The target is a bacterial ABM domain-containing protein.

Target sequence: MSKVLFTIQYEIKPANRNDYLNVIKELKNLLSLDGIESYNVFEVKGKENHFYEVYKFASEEAYEAFDDDQNERINILINKLNDMTLGTKYTTLYELQIP

Starting nanobody, numbered sequentially rather than by an antibody scheme: EVKLVESGGGLVQPGGSLRLSCAASGFNFRSYVMAWYRQTPGKQRDLVADIAMFVFTNYGDSVKGRFTISRDNTKNTVYLQMNSLKPEDTAVYYCTARNPNPLNSDPSDWSWGQGTQVTVSS

Structure prediction before any mutation:
Amino acid sequence: MSKVLFTIQYEIKPANRNDYLNVIKELKNLLSLDGIESYNVFEVKGKENHFYEVYKFASEEAYEAFDDDQNERINILINKLNDMTLGTKYTTLYELQIP
Amino acid sequence: EVKLVESGGGLVQPGGSLRLSCAASGFNFRSYVMAWYRQTPGKQRDLVADIAMFVFTNYGDSVKGRFTISRDNTKNTVYLQMNSLKPEDTAVYYCTARNPNPLNSDPSDWSWGQGTQVTVSS
């Protein structure tokens, strides 16, 4: 089954960095318990306060099931991120099955 | 055959509310980024709001706190709830759909609806 990567890239204002990292830390802990294959956040080298969130799902079914998940605390944290982020771009990639 | 049909535009007084709808077909709705853009005569189309999977949303600075984008995956429909409308919100509002990949960053390659007029007039 093909894995799915969902990525979110954005910038944050420098003033929000501490709050942002606290939100990301809690979100990562909760997503570890939610059965996502991995959740990682990367900062762009040479561009402070520019980040990529990377969600890895074991399959398209797992990706779609997560979209239907109504975990209240996760939704609150994502809404906090939405309030802090600027210029957000989304990318979804599907694993190529290489013979 | 991507098809996007906007509705819900109209004339409203300042401070009023409108709800726009965009019915979508011809693609895997859940996997696309849906968005609303608006355009005034002589200007480029500006992002109003976009929504990816779950609750991931992004808003233009001038509408943040007043507008809410949402989607209903069972009806393949995206909505824009517009509250506290101002004369500056007068524009044609366009629904758009794009596959969220790094090679699809040029808006001329996205799918666009025909637009719905919103007029905020005292």
């Amino acid at each position: 089954m093909s894995k799915v990567l969902f990525t979110i890239q954005y910038e944050i204002k420098p003033a929000n960095r501490n709050d942002y990292l606290n939100v990301i830390k809690e979100l990562k802990n909760l997503l570890s318990l939610d059965g996502i294959e991995s959740y990682n956040v990367f900062e762009v080298k040479g561009k402070e306060n520019h980040f990529y969130e990377v969600y890895k799902f074991a399959s398209e079914e797992a990706y779609e099931a997560f979209d239907d998940d109504q975990n209240e605390r996760i939704n609150i944290l994502i809404n906090k991120l939405n309030d802090m982020t600027l210029g957000t771009k989304y990318t979804t990639l599907y694993e190529l099955q290489i013979p | 055959e991507v098809k996007l049909v906007e509705s819900g535009g109209g004339l409203v007084q300042p401070g009023g509310s409108l709800r726009l709808s965009c019915a979508a077909s011809g693609f895997n709705f859940r996997s696309y980024v849906m968005a609303w853009y608006r355009q005034t005569p002589g200007k480029q189309r500006d992002l109003v709001a976009d929504i990816a999977m779950f609750v991931f949303t992004n808003y233009g600075d001038s509408v943040k706190g007043r507008f809410t984008i949402s989607r209903d995956n069972t009806k393949n429909t995206v909505y824009l709830q517009m509250n506290s409308l101002k004369p500056e919100d007068t524009a044609v509002y366009y629904c758009t759909a794009r596959n969220p990949n790094p090679l699809n960053s040029d808006p001329s390659d996205w799918s666009w609806g025909q637009g719905t007029q919103v007029t905020v007039s005292s």

All structures and binding effects described here are computed predictions, not experimental measurements.

Step 1 is N28D in the binder's CDR1, where the asparagine only grazes target E60 and E64. The mutation is predicted to be neutral. D28 makes no lasting contact with the target, and the asparagine probably contributes too little to be missed. The starting design remains the current lead.

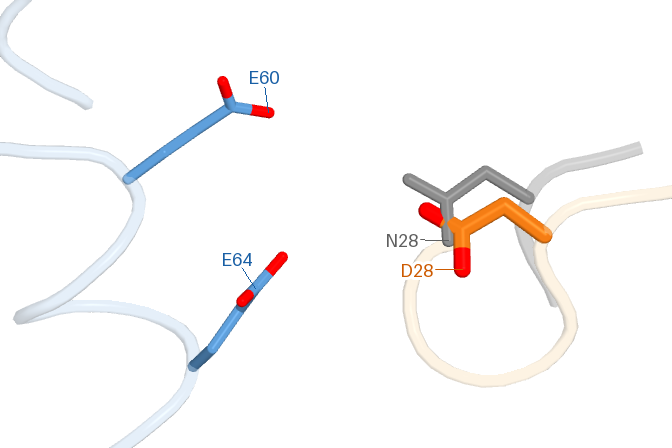
N28D near target E60 and E64, with the old side chain in gray, the new one in orange and target residues in blue. Here and below, any dashes link polar atoms that lie close in one sampled model; the text follows the consensus of the predictions, so the two can differ.

Step 2, P102A, replaces a CDR3 proline that rests against target T91. The modelled interface holds level, and the proline stays. Alanine hardly reaches T91, and binder P100 also loses its contact there, which suggests that this bit of packing counts for little.

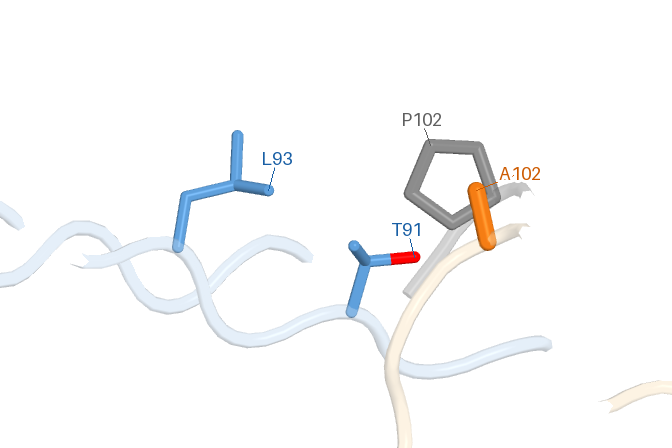
P102A beside target T91 and L93.

Step 3 moves to CDR2 with F54W. The phenylalanine lies against target F66 and D67, with a backbone hydrogen bond to D67. The prediction is neutral, so F54 is retained. Tryptophan touches both residues and adds target N75 but loses the hydrogen bond, possibly an even trade.

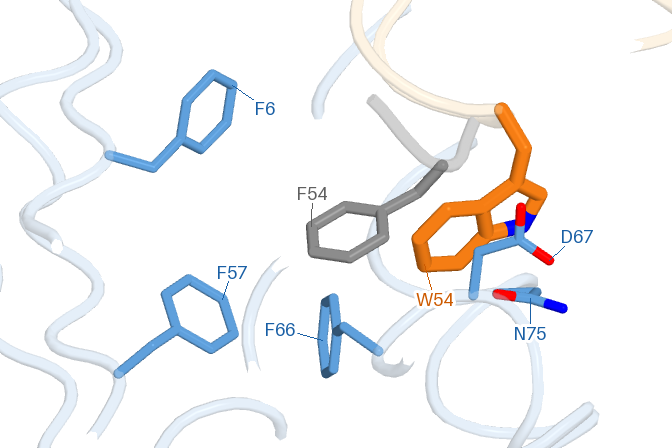
F54W among target F6, F57, F66, D67 and N75.

Next door, step 4 is V55G. The valine contacts target N75 and I78, and its backbone hydrogen-bonds to N82. The modelled interface improves, and this variant becomes the current lead. Glycine keeps only the backbone bond, but its surroundings adjust: binder F54 gains target F6 and F57, binder A52 lets go of F6, and binder N28 hydrogen-bonds to target E64. Removing a β-branched side chain may free the loop to seat F54 among the target's aromatic residues.

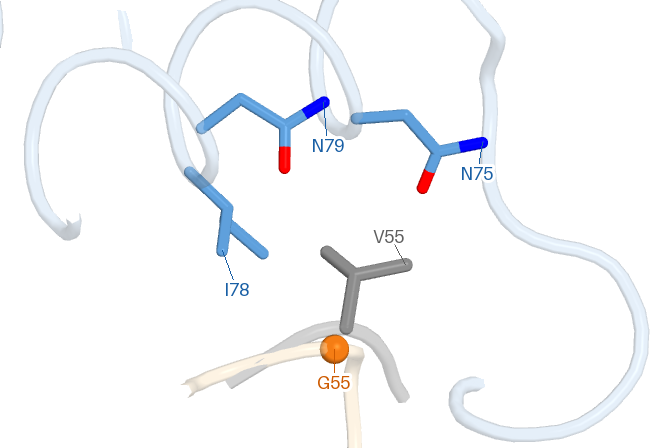
V55G near target N75, I78 and N79.

Step 5 tries T57Y, at a CDR2 threonine that hydrogen-bonds to target N82 through both backbone and side chain. This is predicted to be neutral and is not carried forward. Tyrosine keeps the backbone bond and leans on N82 in place of the side-chain bond, while binder M53 and N58 lose target Y63 and T88, respectively. The new packing may roughly offset those losses.

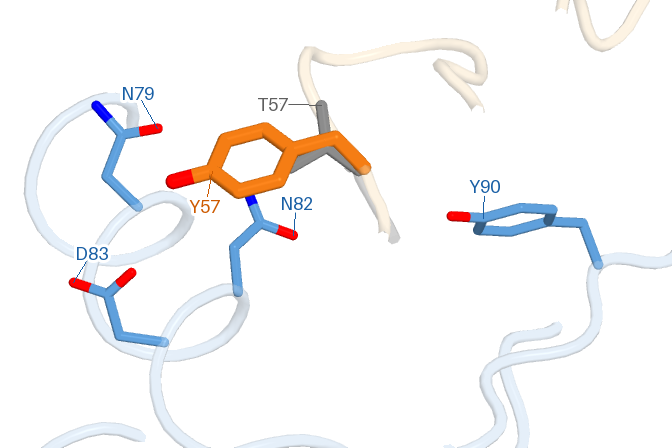
T57Y with target N79, N82, D83 and Y90.

In step 6, F56R puts a charged side chain in place of a CDR2 ring that contacts target F6, I8, Y55, I78 and Y90. The mutation is predicted to be beneficial, making V55G+F56R the current lead. Arginine lies against target I8, I78, L81 and Y90, forms a salt bridge with E53 and makes a backbone hydrogen bond to Y90. Among the shifts nearby, binder S31 picks up target Y63 and binder M53 picks up target D68. The likely explanation is that arginine's long aliphatic stem preserves much of the hydrophobic packing while its tip pairs with an acid that phenylalanine cannot satisfy.

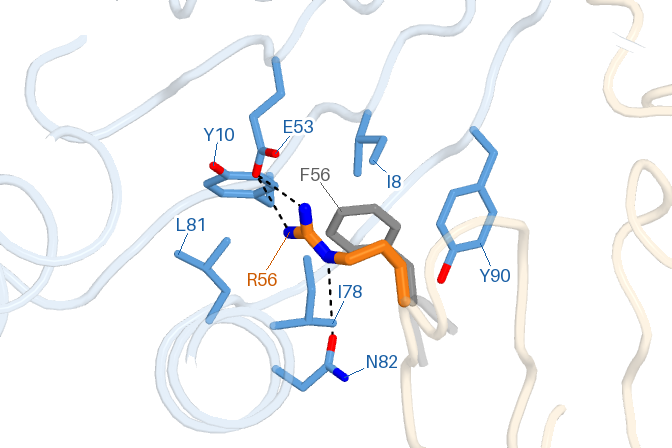
F56R among target I8, E53, I78, L81 and Y90.

Step 7 is R56M, which offers a flexible, uncharged chain where arginine bridges to target E53 and touches I8, I78, L81 and Y90. The modelled interface deteriorates sharply. Methionine holds on to just I8 and I78, with neither the salt bridge nor the backbone bond to Y90. Mimicking the stem of arginine is apparently not enough, and R56 stays.

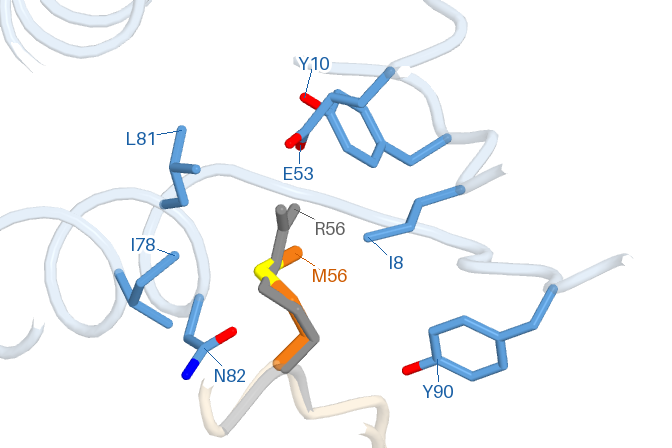
R56M with target I8, E53, I78, L81 and Y90.

Step 8, R56L, exchanges the same salt-bridging arginine for a shorter, branched hydrophobe. It is predicted to be strongly deleterious and is dropped. Leucine contacts target F6, I8, I78 and Y90, but the nanobody shifts on the target, and binder V33 and S31 come away from target Y90 and Y63, respectively. Phenylalanine, methionine and leucine all rank below arginine, which points to the pairing with target E53 as its main advantage.

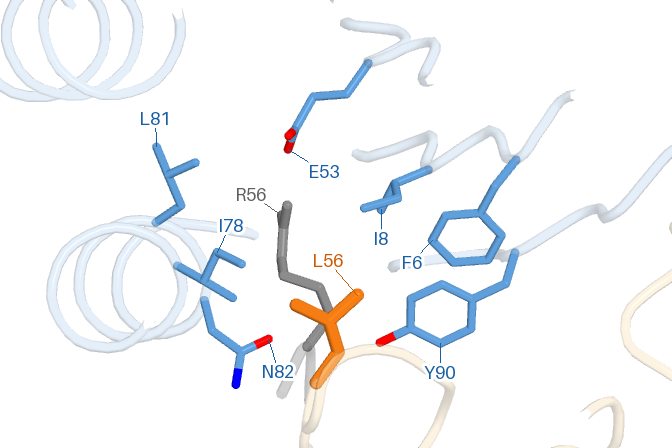
R56L among target F6, I8, E53, I78 and Y90.

Step 9 makes A52F at a CDR2 alanine that sits against target Y90. The modelled interface deteriorates badly, so the alanine is kept. Phenylalanine still touches Y90 and also reaches target F6, so the contacts alone do not explain the result. The ring may simply be too large for the space.

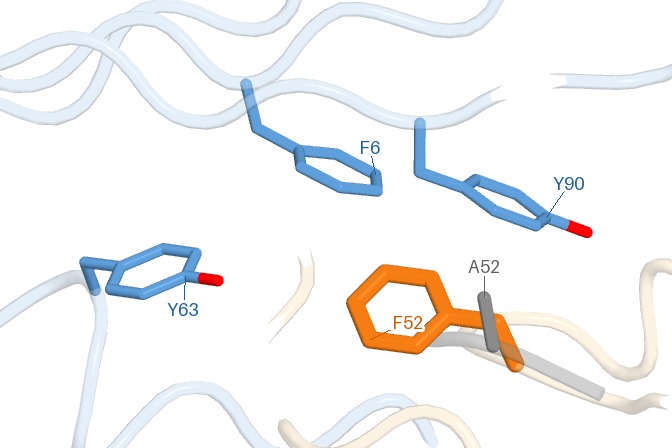
A52F beside target F6, Y63 and Y90.

Step 10 is F54Y. In the current lead, this phenylalanine is surrounded by target F6, I36, Y55, F57, F66 and D68, with a backbone hydrogen bond to D68. Adding the hydroxyl is predicted to be deleterious, and F54 remains. Tyrosine retains most of these neighbours but loses F57, and binder M53 loses target D68. A polar group is probably costly to bury in such a hydrophobic pocket without a hydrogen-bonding partner.

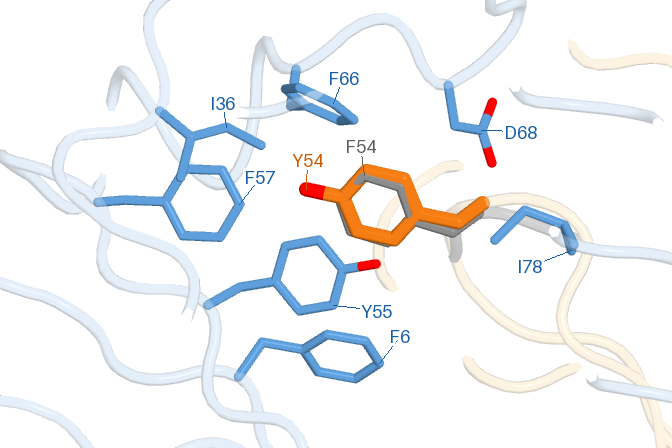
F54Y among target F6, I36, Y55, F57, F66 and D68.

Step 11, D50F, changes a CDR2 aspartate that both touches and hydrogen-bonds to target Y90. The prediction is strongly deleterious, leaving the current lead as it is. Phenylalanine contacts target T88 and Y90 without the hydrogen bond, and binder N58 loses both its packing and its hydrogen bond with T88. Either the missing bond to Y90 or crowding of N58 could be responsible, and this step alone cannot separate them.

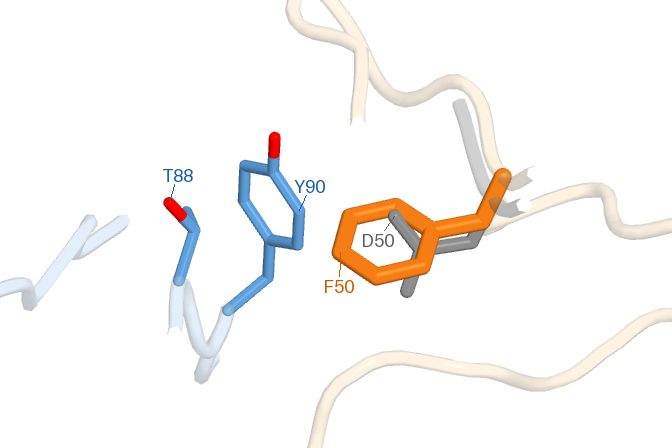
D50F next to target T88 and Y90.

Step 12 returns to CDR3 with P100L. The proline rests on target Y90 and T91 and shares a backbone-to-backbone hydrogen bond with T92. Here the modelled interface deteriorates, and the mutation is set aside. Leucine keeps all of that and adds packing with target F6 and T92, although binder F54 loses target F57. Proline's rigidity may be worth more than the extra contact, since it could hold the loop in place along the target strand.

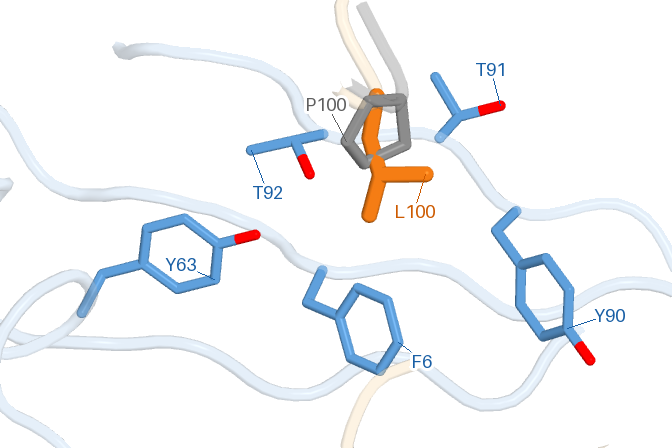
P100L with target F6, Y90, T91 and T92.

Step 13 is S31K, at a CDR1 serine whose only partner is target Y63. The modelled interface improves, and the current lead becomes S31K+V55G+F56R. Lysine runs along target Y63 and E64 and hydrogen-bonds to the backbones of Y63 and F66. Binder R30 gains a salt bridge to target D69, and binder N28 a hydrogen bond to target E64. Meanwhile, contact with target F57 passes from binder F54 to M53, and binder R56 loses target I78. A long, positive side chain plausibly suits this spot because it can reach backbone carbonyls where a helix gives way to an acidic loop.

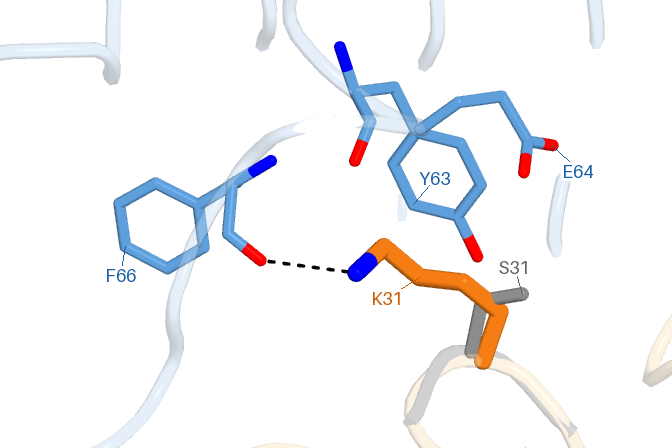
S31K beside target Y63, E64 and F66.

In step 14, D50E lengthens the aspartate that hydrogen-bonds to target Y90 by one methylene. The effect is predicted to be neutral, so D50 stays. Glutamate only brushes target T88 and Y90, and binder N58 again loses its packing with T88. The hydrogen bond to Y90 disappears at no clear cost, suggesting that it is dispensable.

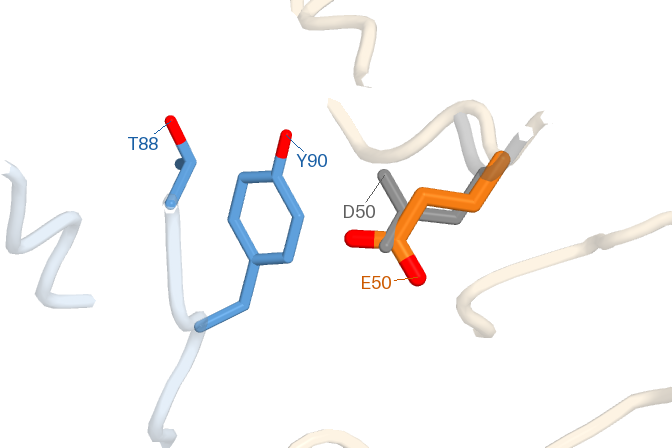
D50E next to target T88 and Y90.

Step 15 applies F54W to the current lead, where the phenylalanine contacts target F6, Y55, F66, D68 and Q70. The mutation is predicted to be deleterious and is not kept. Tryptophan preserves the backbone bond to target D68 and gains I36 and I78, but it loses F6, and binder M53 loses target F57. The same mutation is neutral in step 3, when the original ring has fewer neighbours. Now that the ring is more enclosed, there is probably less room for a larger one.

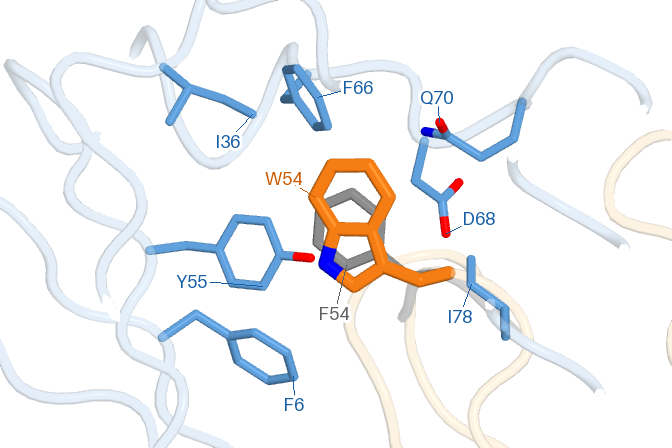
F54W among target F6, I36, Y55, F66, D68, Q70 and I78.

Step 16 is G55D, at the glycine whose sole contact is a backbone hydrogen bond to target N82. It is predicted to be beneficial, and D55 joins K31 and R56 in the current lead. Aspartate makes the same bond and nothing more, so direct contacts do not account for the gain. One possibility is loop shape: aspartate, like glycine, tolerates turn conformations that suit valine poorly, while being less floppy than glycine.

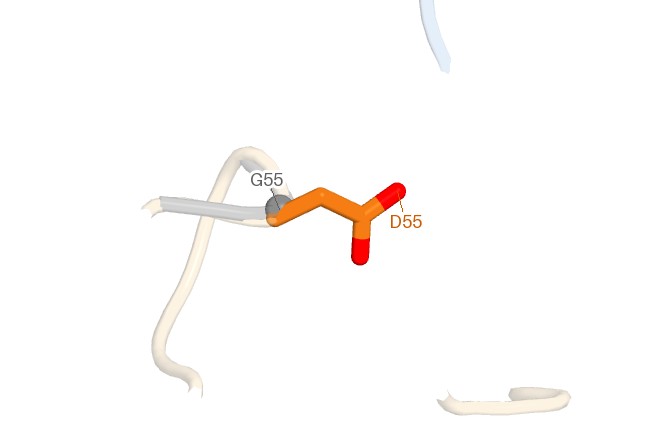
G55D, with no target residue close enough to be drawn.

Step 17, D50V, puts a small hydrophobe in place of the aspartate hydrogen-bonded to target Y90. The modelled interface neither improves nor deteriorates appreciably, and the current lead stands. Valine makes only glancing contact with Y90, and binder N58 comes off target T88. With both glutamate and valine tolerated, the penalty for D50F looks more like a matter of bulk than of lost charge or hydrogen bonding.

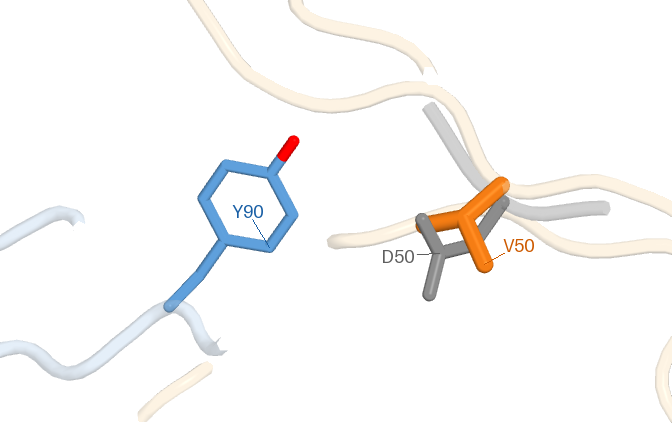
D50V beside target Y90.

Step 18 tries T57Q on the threonine whose backbone and hydroxyl both engage target N82. The prediction comes out neutral, and T57 is retained. Glutamine rests against N82 and makes backbone hydrogen bonds to target N82 and Y90, while binder R56 loses its own bond to N82. As with tyrosine, the backbone link to N82 survives, and it may matter more than the choice of side chain.

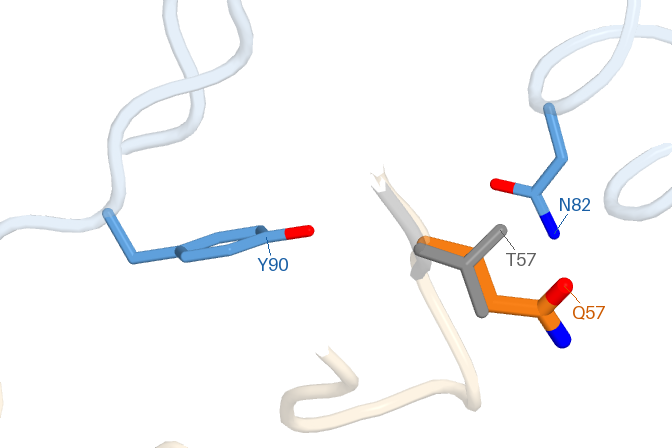
T57Q with target N82 and Y90.

Step 19 is P100H, at the proline that lies on target Y90 and T91 and pairs with the backbone of T92. The modelled interface deteriorates, so the proline stays. Histidine keeps those interactions, adds packing with target F6 and T92, and makes a further hydrogen bond to T92. Nothing in these contacts explains the decline, but leucine behaves similarly, which supports the idea that proline's compact, constrained ring is what counts.

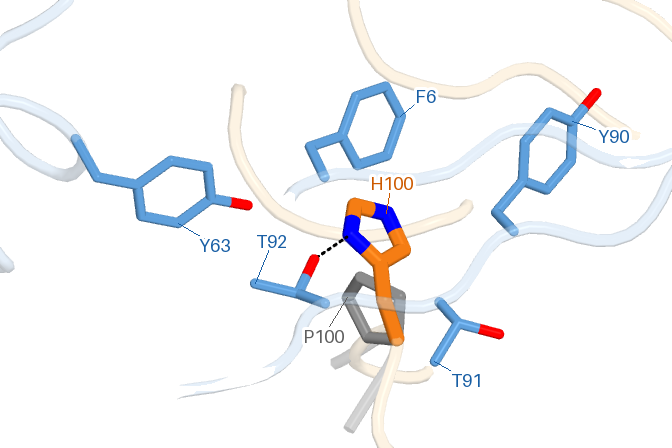
P100H with target F6, Y90, T91 and T92.

The best design of the series is S31K+V55D+F56R relative to the start. It ranks far above the starting nanobody in the predictions, and its interface is modelled with confidence.

Its sequence: EVKLVESGGGLVQPGGSLRLSCAASGFNFRKYVMAWYRQTPGKQRDLVADIAMFDRTNYGDSVKGRFTISRDNTKNTVYLQMNSLKPEDTAVYYCTARNPNPLNSDPSDWSWGQGTQVTVSS

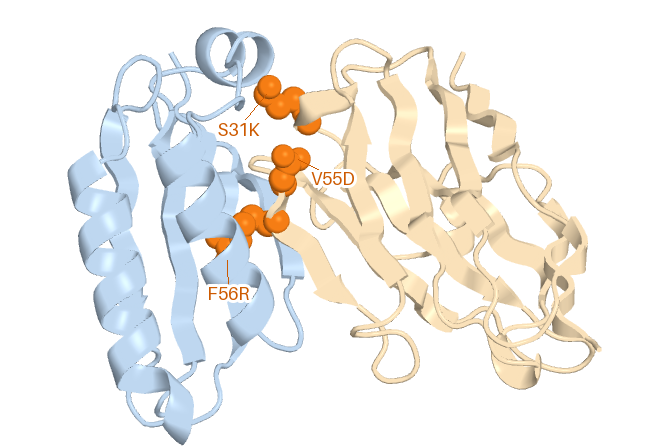
The whole final complex, with the target in pale blue, the binder in pale orange and the side chains that differ from the start as orange spheres.

Against this target, the predictions favor an interface built around CDR2. Binder position 56 wants arginine, which can lie along target I8, L81 and Y90 and still pair with E53. Position 54 does best with phenylalanine, which works alongside binder M53 to cover the aromatic patch of target F6, Y55, F57, Y63 and F66. Between them, position 55 favors aspartate, then glycine, over valine, probably for the sake of loop shape. The backbones of binder residues 55 and 57 hold target N82.

On the flanks, the models favor long, positive side chains in CDR1. Binder K31 reaches the backbone of target Y63 and F66, and binder R30, which is never varied here, pairs with target D67, D68 and D69. In CDR3, proline is preferred at position 100, against the target strand from Y90 to T92. Binder positions 28, 57 and 102 tolerate the mutations tried, and position 50 accepts glutamate or valine.

The changes to avoid, going by the predictions, are purely hydrophobic residues at binder position 56, a bulky ring at 50 or 52, tyrosine or tryptophan at 54 once that residue is enclosed, and leucine or histidine at 100. Several of these add contacts and still rank lower, so matching the shape and charge of each site appears to matter more than touching more of the target.